Engineer: The surface in question is a mostly helical patch, edged by loops, on a metallophosphoesterase from an unclassified Okeania. The binder covering it is a nanobody, and both chains are numbered sequentially.

Target, possibly a single domain: MNHNCYYLGRVGTVVLAGLKVVGVSGIYQEEKFHISRLKVDKINRSSNKDYIAFTEAEIIQALGYKSTDILLLHDWPANIINPADAEQFEQQRRSRGYYDLVGNEYARMLVDELQPKLVVCGHLHKSYRNKISLTSENFTDICCLANVQSGADAIALFHLSKTGDISEFI

Starting nanobody: QVQLVESGGGLVQPRGSLRLSCAASGFTLRRYRISWYRQAPGKEREMVSTIIMRLSVINYSDSVKGRFTISRDNAKNTVYLHMNSLKPEDTAVYYCNARRYTGDPWGQGTQVTVSS

Backbone model:
Amino acid sequence: MNHNCYYLGRVGTVVLAGLKVVGVSGIYQEEKFHISRLKVDKINRSSNKDYIAFTEAEIIQALGYKSTDILLLHDWPANIINPADAEQFEQQRRSRGYYDLVGNEYARMLVDELQPKLVVCGHLHKSYRNKISLTSENFTDICCLANVQSGADAIALFHLSKTGDISEFI
Amino acid sequence: QVQLVESGGGLVQPRGSLRLSCAASGFTLRRYRISWYRQAPGKEREMVSTIIMRLSVINYSDSVKGRFTISRDNAKNTVYLHMNSLKPEDTAVYYCNARRYTGDPWGQGTQVTVSS
């Protein structure tokens, strides 16, 4: 019996342990952002590439949740990298000086509007932690995970306190 | 020079209407979240309305829903707050803010006074 696992679909929400969780699947691809999911579903299903990008409608749907405690993303939000960490990102890119170009604006809009305490994301296969300011009084913890072949870097564990605080083990 | 300027405030009777303007110069509002805030004397600043310009997604605080409407004019690089059915508790300095990430500009504010 697997009562502790939830599938949220492309966009979904659940309450776990008293915390609201919103999930948004996919990556940003400009050429696919405005397409209709109904149109994609009717096209030949020989390729999964048409299903990996989120659409404008899916972002708008997620914004309709208004707030969340935890935001689960696949793609990275824009502007989540501390400038002090820039070197580790610039050596992995073909072009220098682009650490602040990592991620996308639409995933970042979800962070800014939903104001989560925690964002968990993947996609870039890189373990990374930061805390970003959303307002002068509100902050978001960022947890980027590596792929499953990276062992412990692909997994994060969190403790939920009775005051609603979220803290990471390890 | 990057600047936001609010205008359109003034003295108005209860149940009256006003239109506030937030005009940007030196940058284009298109990539920003534009928010109206207000601060009454002795109170904390509170959000009134927000528009995500690229998606045309609009939100209102519960205190102004149904009475205030946010709109935009891209050609004038301006966002408006249409305030109807005004009440004395709407008296405040109204500010607009353009946010993309952090460190985003604020205007200087425009006074709205609702009094009998």

What holds them together?

Analyst: Every structure and change in binding here is a model's prediction, not an observation. The nanobody's CDR2 lays Ile52, Leu55 and Val57 across a largely hydrophobic stretch that includes the target's Phe33, Ile60, Leu63, Tyr106 and Met109. Around it, binder arginines form salt bridges: Arg31, Arg54 and Arg100 with the target's Glu105, Arg33 with Glu113, and Arg99 with Asp112. In CDR3, Tyr101 rests against the target's Ala78, Asn79 and Arg108.

Engineer: Each round changes the baseline, the best design so far. What happens with R31H and N59Y?

Analyst: The pair comes out behind in the prediction. In the baseline, Arg31 in CDR1 pairs with the target's Glu105, and Asn59 in CDR2 hydrogen-bonds to its Lys66. Histidine is shorter and mostly neutral, while tyrosine is much bulkier than asparagine, so both links may suffer. The variant has no reliable pose to confirm that.

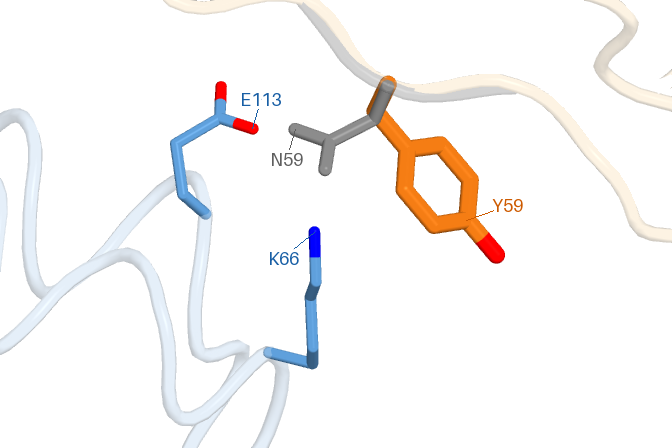
N59Y near the target's Lys66 and Glu113, with the variant laid onto the baseline pose, the old side chain gray, the new one orange and target residues blue. Each close-up shows one of several predicted models, with close polar atoms joined by dashes; the discussion ignores those that don't recur across predictions.

Engineer: What about I52M with T102L?

Analyst: In the prediction, this also comes out behind. Ile52 sits against the target's Leu63, Met109 and Glu113, whereas Thr102 in CDR3 only grazes Ser133. Flexible methionine might fill the first site less snugly, but the variant's placement is uncertain and either change could be responsible.

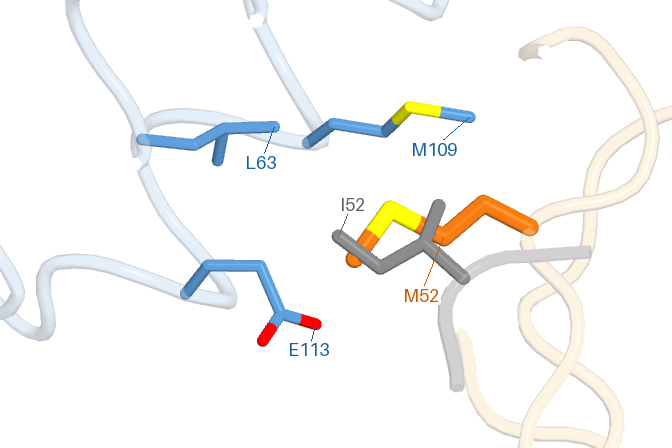
I52M with the target's Leu63, Met109 and Glu113.

Engineer: And R54Q with L55F, both in CDR2?

Analyst: They come out behind the baseline in the prediction. Arg54 pairs with the target's Glu105, hydrogen-bonds to Tyr106 and touches Met109. Leu55 nestles among Phe33, Glu56, Tyr106 and Met109. Glutamine drops the charge and phenylalanine may crowd that hollow, though no dependable pose emerges.

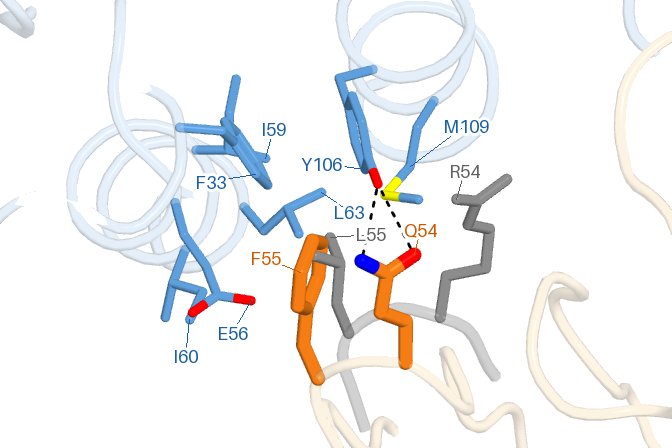
L55F and R54Q with target residues including Phe33, Glu56, Tyr106 and Met109.

Engineer: How do T50N and T102I fare?

Analyst: The prediction has them coming out behind. Thr50 in CDR2 has no consistent target contact, and Thr102 just brushes the target's Ser133. With the variant's pose unresolved, the contacts don't explain the loss.

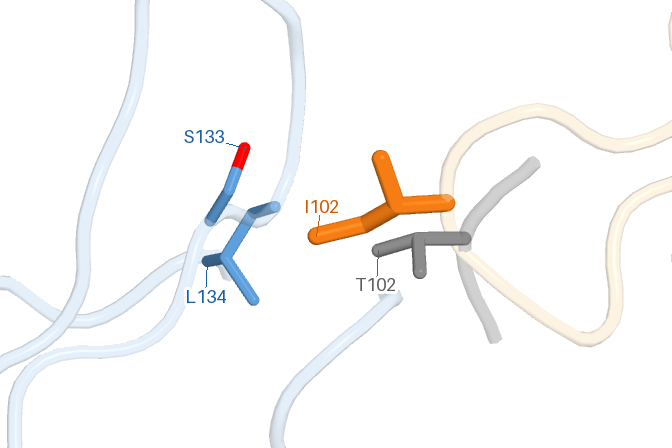
T102I near the target's Ser133 and Leu134, with the variant laid onto the baseline pose.

Engineer: Suppose the changes are R31Y and L55R.

Analyst: That variant comes out behind in the prediction, and cannot be placed with confidence. Tyrosine cannot reproduce Arg31's salt bridge to the target's Glu105. Arginine at 55 brings a long, charged side chain to a mostly hydrophobic hollow, which could be costly even with the target's Glu56 nearby.

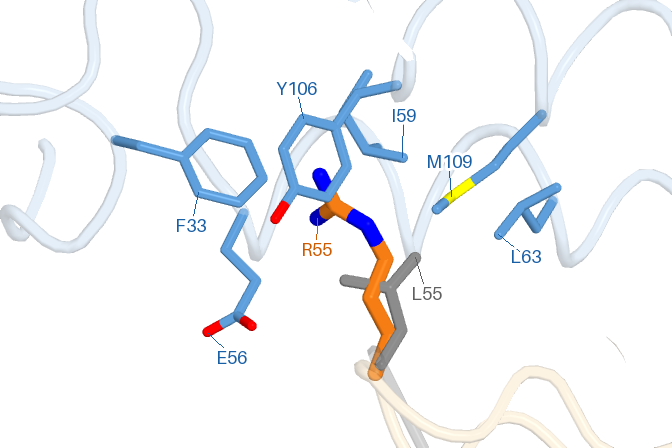
L55R among target residues including Phe33, Glu56, Tyr106 and Met109, with the variant laid onto the baseline pose.

Engineer: What do R31K and R54L do?

Analyst: Together they come out ahead in the prediction and become the baseline. Both salt bridges from these positions to the target's Glu105 go, although Lys31 still lies against it. Leu54 trades the hydrogen bond to Tyr106 for nonpolar contact with that residue, and also touches Met109. Elsewhere, the binder's Tyr101 gains a hydrogen bond to Glu105 but leaves Ala78, Thr102 settles against Ser133, and Asn59 loses Lys66. Perhaps three arginines around one glutamate are more than it can use, and leucine better suits the neighboring hydrophobic surface.

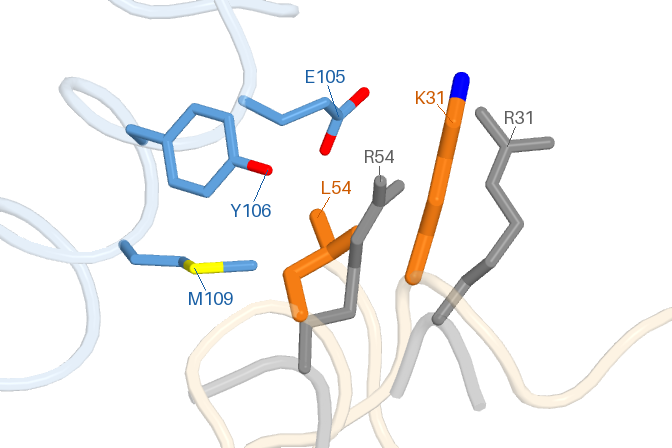
R54L and R31K with the target's Glu105, Tyr106 and Met109.

Engineer: From there, what about L55F with Y101Q?

Analyst: This comes out far behind in the prediction, with no trustworthy pose. The baseline's Tyr101 lies against the target's Asn79 and Arg108 while hydrogen-bonding to Glu105. Glutamine can form hydrogen bonds but lacks the broad ring, and phenylalanine may again be too bulky for Leu55's hollow. Their shares of the loss can't be separated.

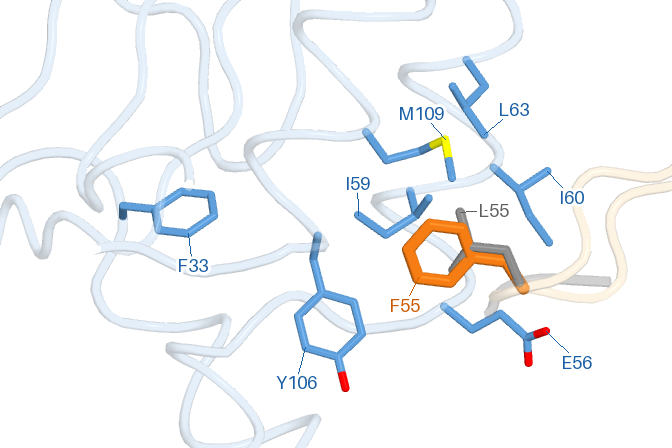
L55F with target residues including Phe33, Glu56, Tyr106 and Met109.

Engineer: How about I52L and L55I?

Analyst: The prediction has this pair coming out ahead, so both are carried forward. Ile52 in the outgoing baseline touches the target's Met109 and Glu113, and Leu52 reaches Leu63 as well. Ile55 gives up Phe33 and picks up Ile59 and Ile60, keeping Glu56, Tyr106 and Met109. Meanwhile the binder's Leu54 loses Met109 and Val57 loses Ile60. Size and hydrophobicity are unchanged, so the gain probably comes from branching that better matches the helices.

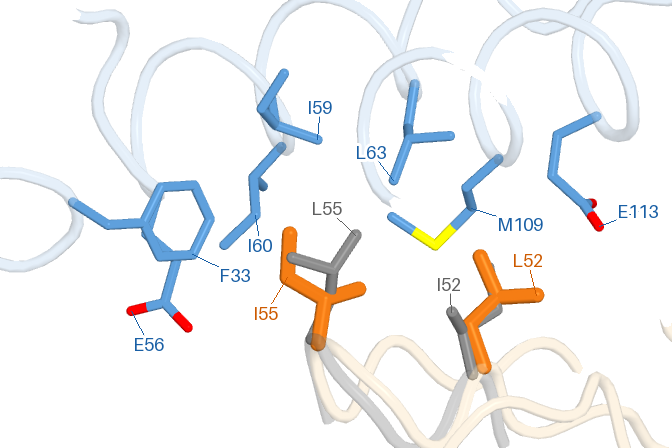
L55I and I52L with target residues including Ile59, Ile60, Leu63, Met109 and Glu113.

Engineer: What comes of L52H and Y101R?

Analyst: They come out far behind in the prediction. Histidine puts a polar ring where Leu52 meets the target's Leu63 and Met109. Replacing Tyr101 removes its ring and the hydroxyl available to Glu105, and brings positive charge near the target's Arg108. Either could hurt, but the new pose is too uncertain to tell.

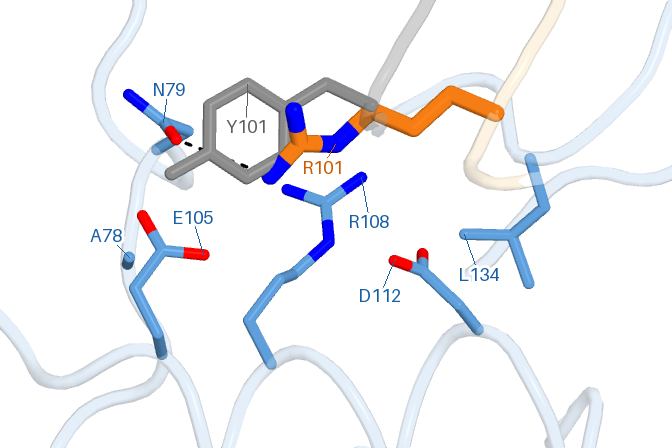
Y101R with target residues including Asn79, Glu105 and Arg108.

Engineer: And K31R with L54R, restoring the original arginines?

Analyst: The reversal comes out behind in the prediction. Lys31 simply touches the target's Glu105, and Leu54 touches Glu105 and Tyr106. Both arginines form salt bridges to Glu105, with Arg54 still against Tyr106. Extra bridges need not pay, possibly because the charges must shed water and crowd one another.

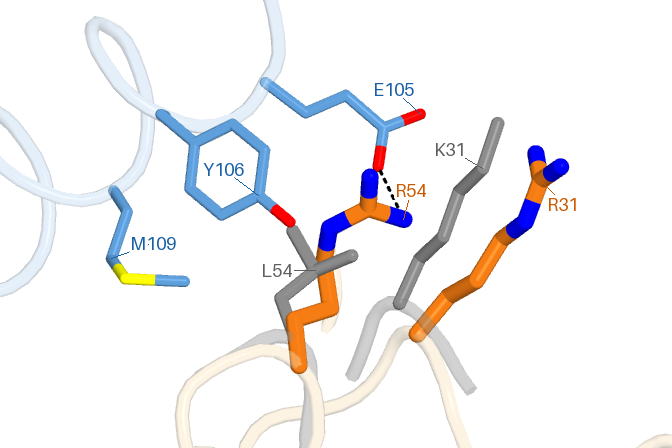
L54R and K31R with the target's Glu105, Tyr106 and Met109.

Engineer: Where do I55Y and R100K land?

Analyst: In the prediction they come out far behind, without a credible pose. Ile55 fits among five target residues, where a tyrosine ring may not find room. Lysine keeps the charge of CDR3's Arg100, but its shorter reach and single amino group might not preserve the salt bridge to the target's Glu105.

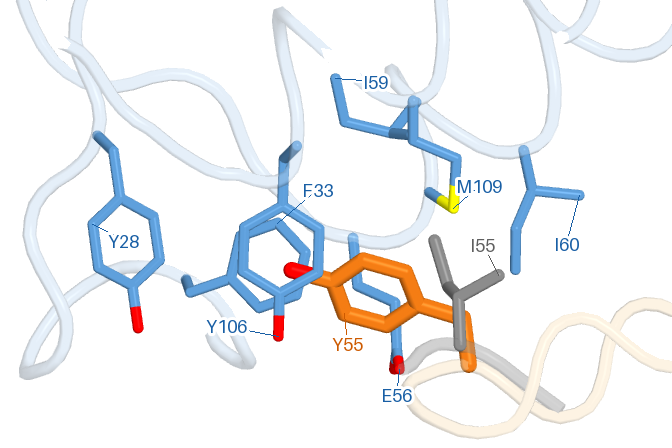
I55Y among target residues including Glu56, Ile59, Ile60, Tyr106 and Met109, with the variant laid onto the baseline pose.

Engineer: What about S56N, R99K and D104E together?

Analyst: The trio comes out ahead in the prediction and forms the new baseline. Arg99 by this point only skims the target's Leu134 and Thr135, whereas Lys99 hydrogen-bonds to the Leu134 backbone. The binder's Leu54 also regains Met109. Positions 56 in CDR2 and 104 in CDR3 have no steady target contact before or after. Lysine's bond is a plausible contributor, but its effect isn't isolated.

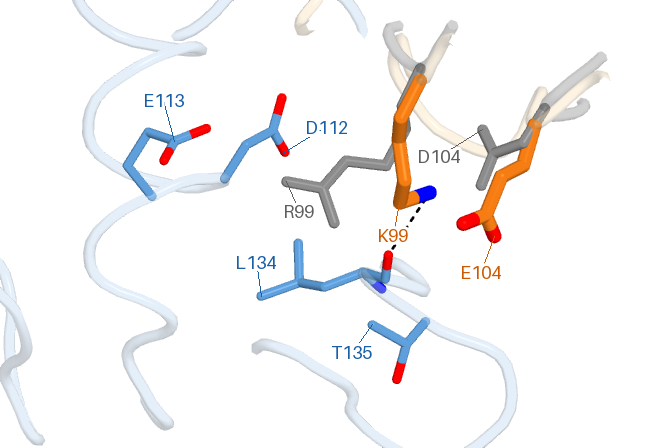
R99K and D104E with the target's Asp112, Glu113, Leu134 and Thr135.

Engineer: How do V57Y, I58P and T102S compare?

Analyst: They come out about level in the prediction, so the baseline stays. Tyr57 rests firmly on the target's Ile60 and Leu63, which Val57 only brushes. However, the binder's Ile55 loses Ile59 and Ile60 while gaining Phe33, and Leu54 loses Met109. Position 58 stays out of steady contact, and Ser102 drops the faint touch on Ser133. The gains and losses may cancel.

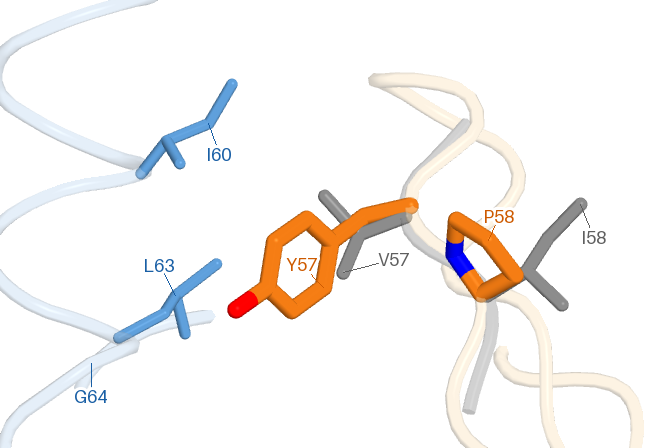
V57Y and I58P with the target's Ile60, Leu63 and Gly64.

Engineer: What happens with L52I and E104N?

Analyst: This pair comes out behind in the prediction. Ile52 keeps the target's Met109 and Glu113 but loses Leu63, while the binder's Arg33 adds close contact with Glu113. Neither residue at 104 steadily touches the target. The missing Leu63 contact is a reasonable explanation, although removing a charge at 104 could matter too.

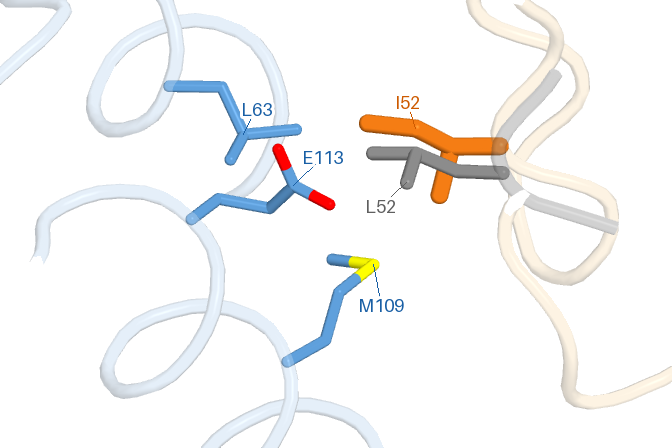
L52I with the target's Leu63, Met109 and Glu113.

Engineer: And L54V with K99R?

Analyst: The prediction shows them coming out far behind. The shorter Val54 still meets the target's Tyr106 and Met109 but no longer reaches Glu105. Arg99 makes the same hydrogen bond to the Leu134 backbone as Lys99, so that bond isn't unique to lysine. Valine may fill its site less well, but so small a difference in contacts hardly explains so large a drop.

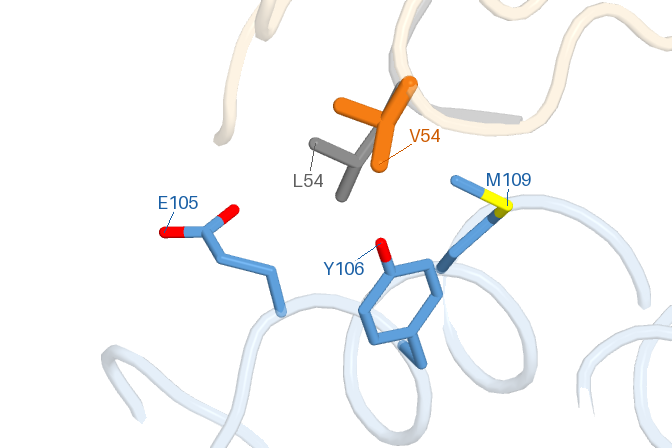
L54V with the target's Glu105, Tyr106 and Met109.

Engineer: What do R33P, L54P and R100S give?

Analyst: A variant that comes out far behind in the prediction and has no reliable placement. It removes the side chains behind two salt bridges, Arg33 to the target's Glu113 and Arg100 to Glu105, along with the leucine covering Tyr106 and Met109. The prolines could also distort CDR1 and CDR2.

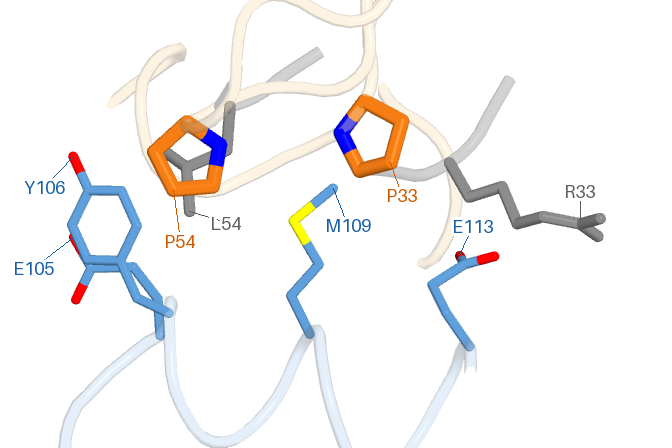
L54P and R33P with the target's Glu105, Tyr106, Met109 and Glu113.

Engineer: How about L54I, R100Q and Y101I?

Analyst: These come out far behind in the prediction, and the nanobody shifts on the target. Ile54 keeps Tyr106 and Met109 but exchanges Glu105 for Ile60. Gln100 touches Met109 in place of arginine's salt bridge to Glu105. Ile101 has a backbone hydrogen bond to Asn79, without tyrosine's contact with Arg108 or bond to Glu105. The binder's Lys31 moves from Glu105 to Tyr106, and Ile55 loses Glu56 and Ile59. Its Tyr32 now touches and hydrogen-bonds to Glu105, which apparently fails to make up for the lost anchors.

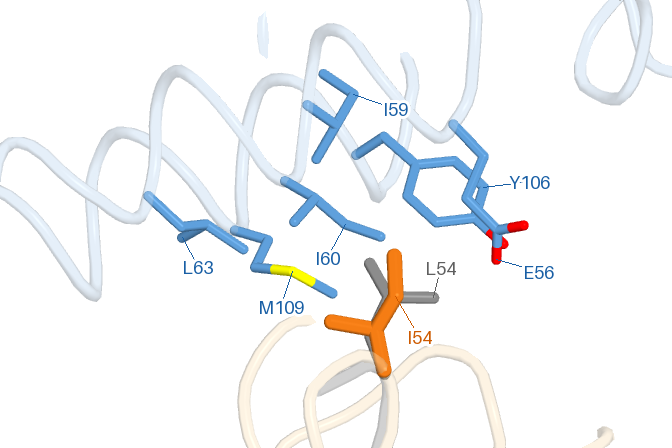
L54I with target residues including Ile60, Tyr106 and Met109, with the old binder laid onto the new pose.

Engineer: Which design is best overall?

Analyst: The one carrying R31K, I52L, R54L, L55I, S56N, R99K and D104E. It comes out far ahead of the start in the prediction, with moderate confidence in the modelled interface.

Its sequence is: QVQLVESGGGLVQPRGSLRLSCAASGFTLRKYRISWYRQAPGKEREMVSTILMLINVINYSDSVKGRFTISRDNAKNTVYLHMNSLKPEDTAVYYCNAKRYTGEPWGQGTQVTVSS

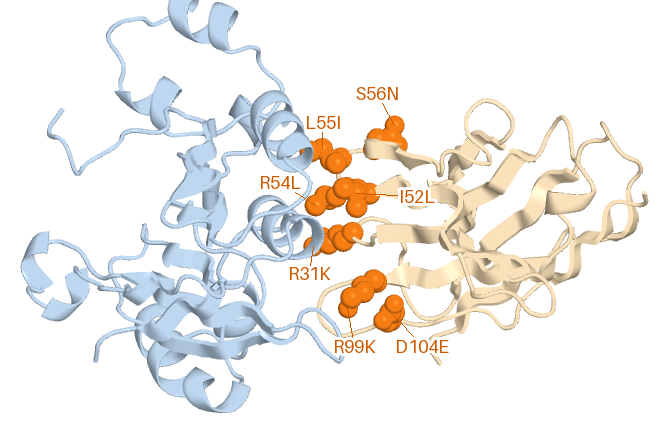
The whole final complex, with the target pale blue, the binder pale orange and side chains that differ from the start as orange spheres.

Engineer: So what does this target want from a binder?

Analyst: The predictions favor a hydrophobic CDR2 of medium-sized aliphatic side chains. Leu52 covers the target's Leu63 and Met109, Leu54 covers Tyr106 and Met109, and Ile55 fits among Glu56, Ile59, Ile60, Tyr106 and Met109. Branching seems to matter as well as size.

Around that core, they favor a few well-placed polar partners. Arg33 pairs with the target's Glu113, and Lys99 bonds to its Leu134 backbone. Glu105 takes salt bridges from Arg100 and, in the final model, Lys31, plus a hydrogen bond from Tyr101, whose ring lies against the target's Asn79 and Arg108.

They disfavor variants with aromatic or charged residues at 55, replacements for Arg100 or Tyr101, prolines at 33 and 54, or arginines at both 31 and 54 crowding Glu105. Because changes always come in groups, these preferences are firmer for the combinations than for any single residue.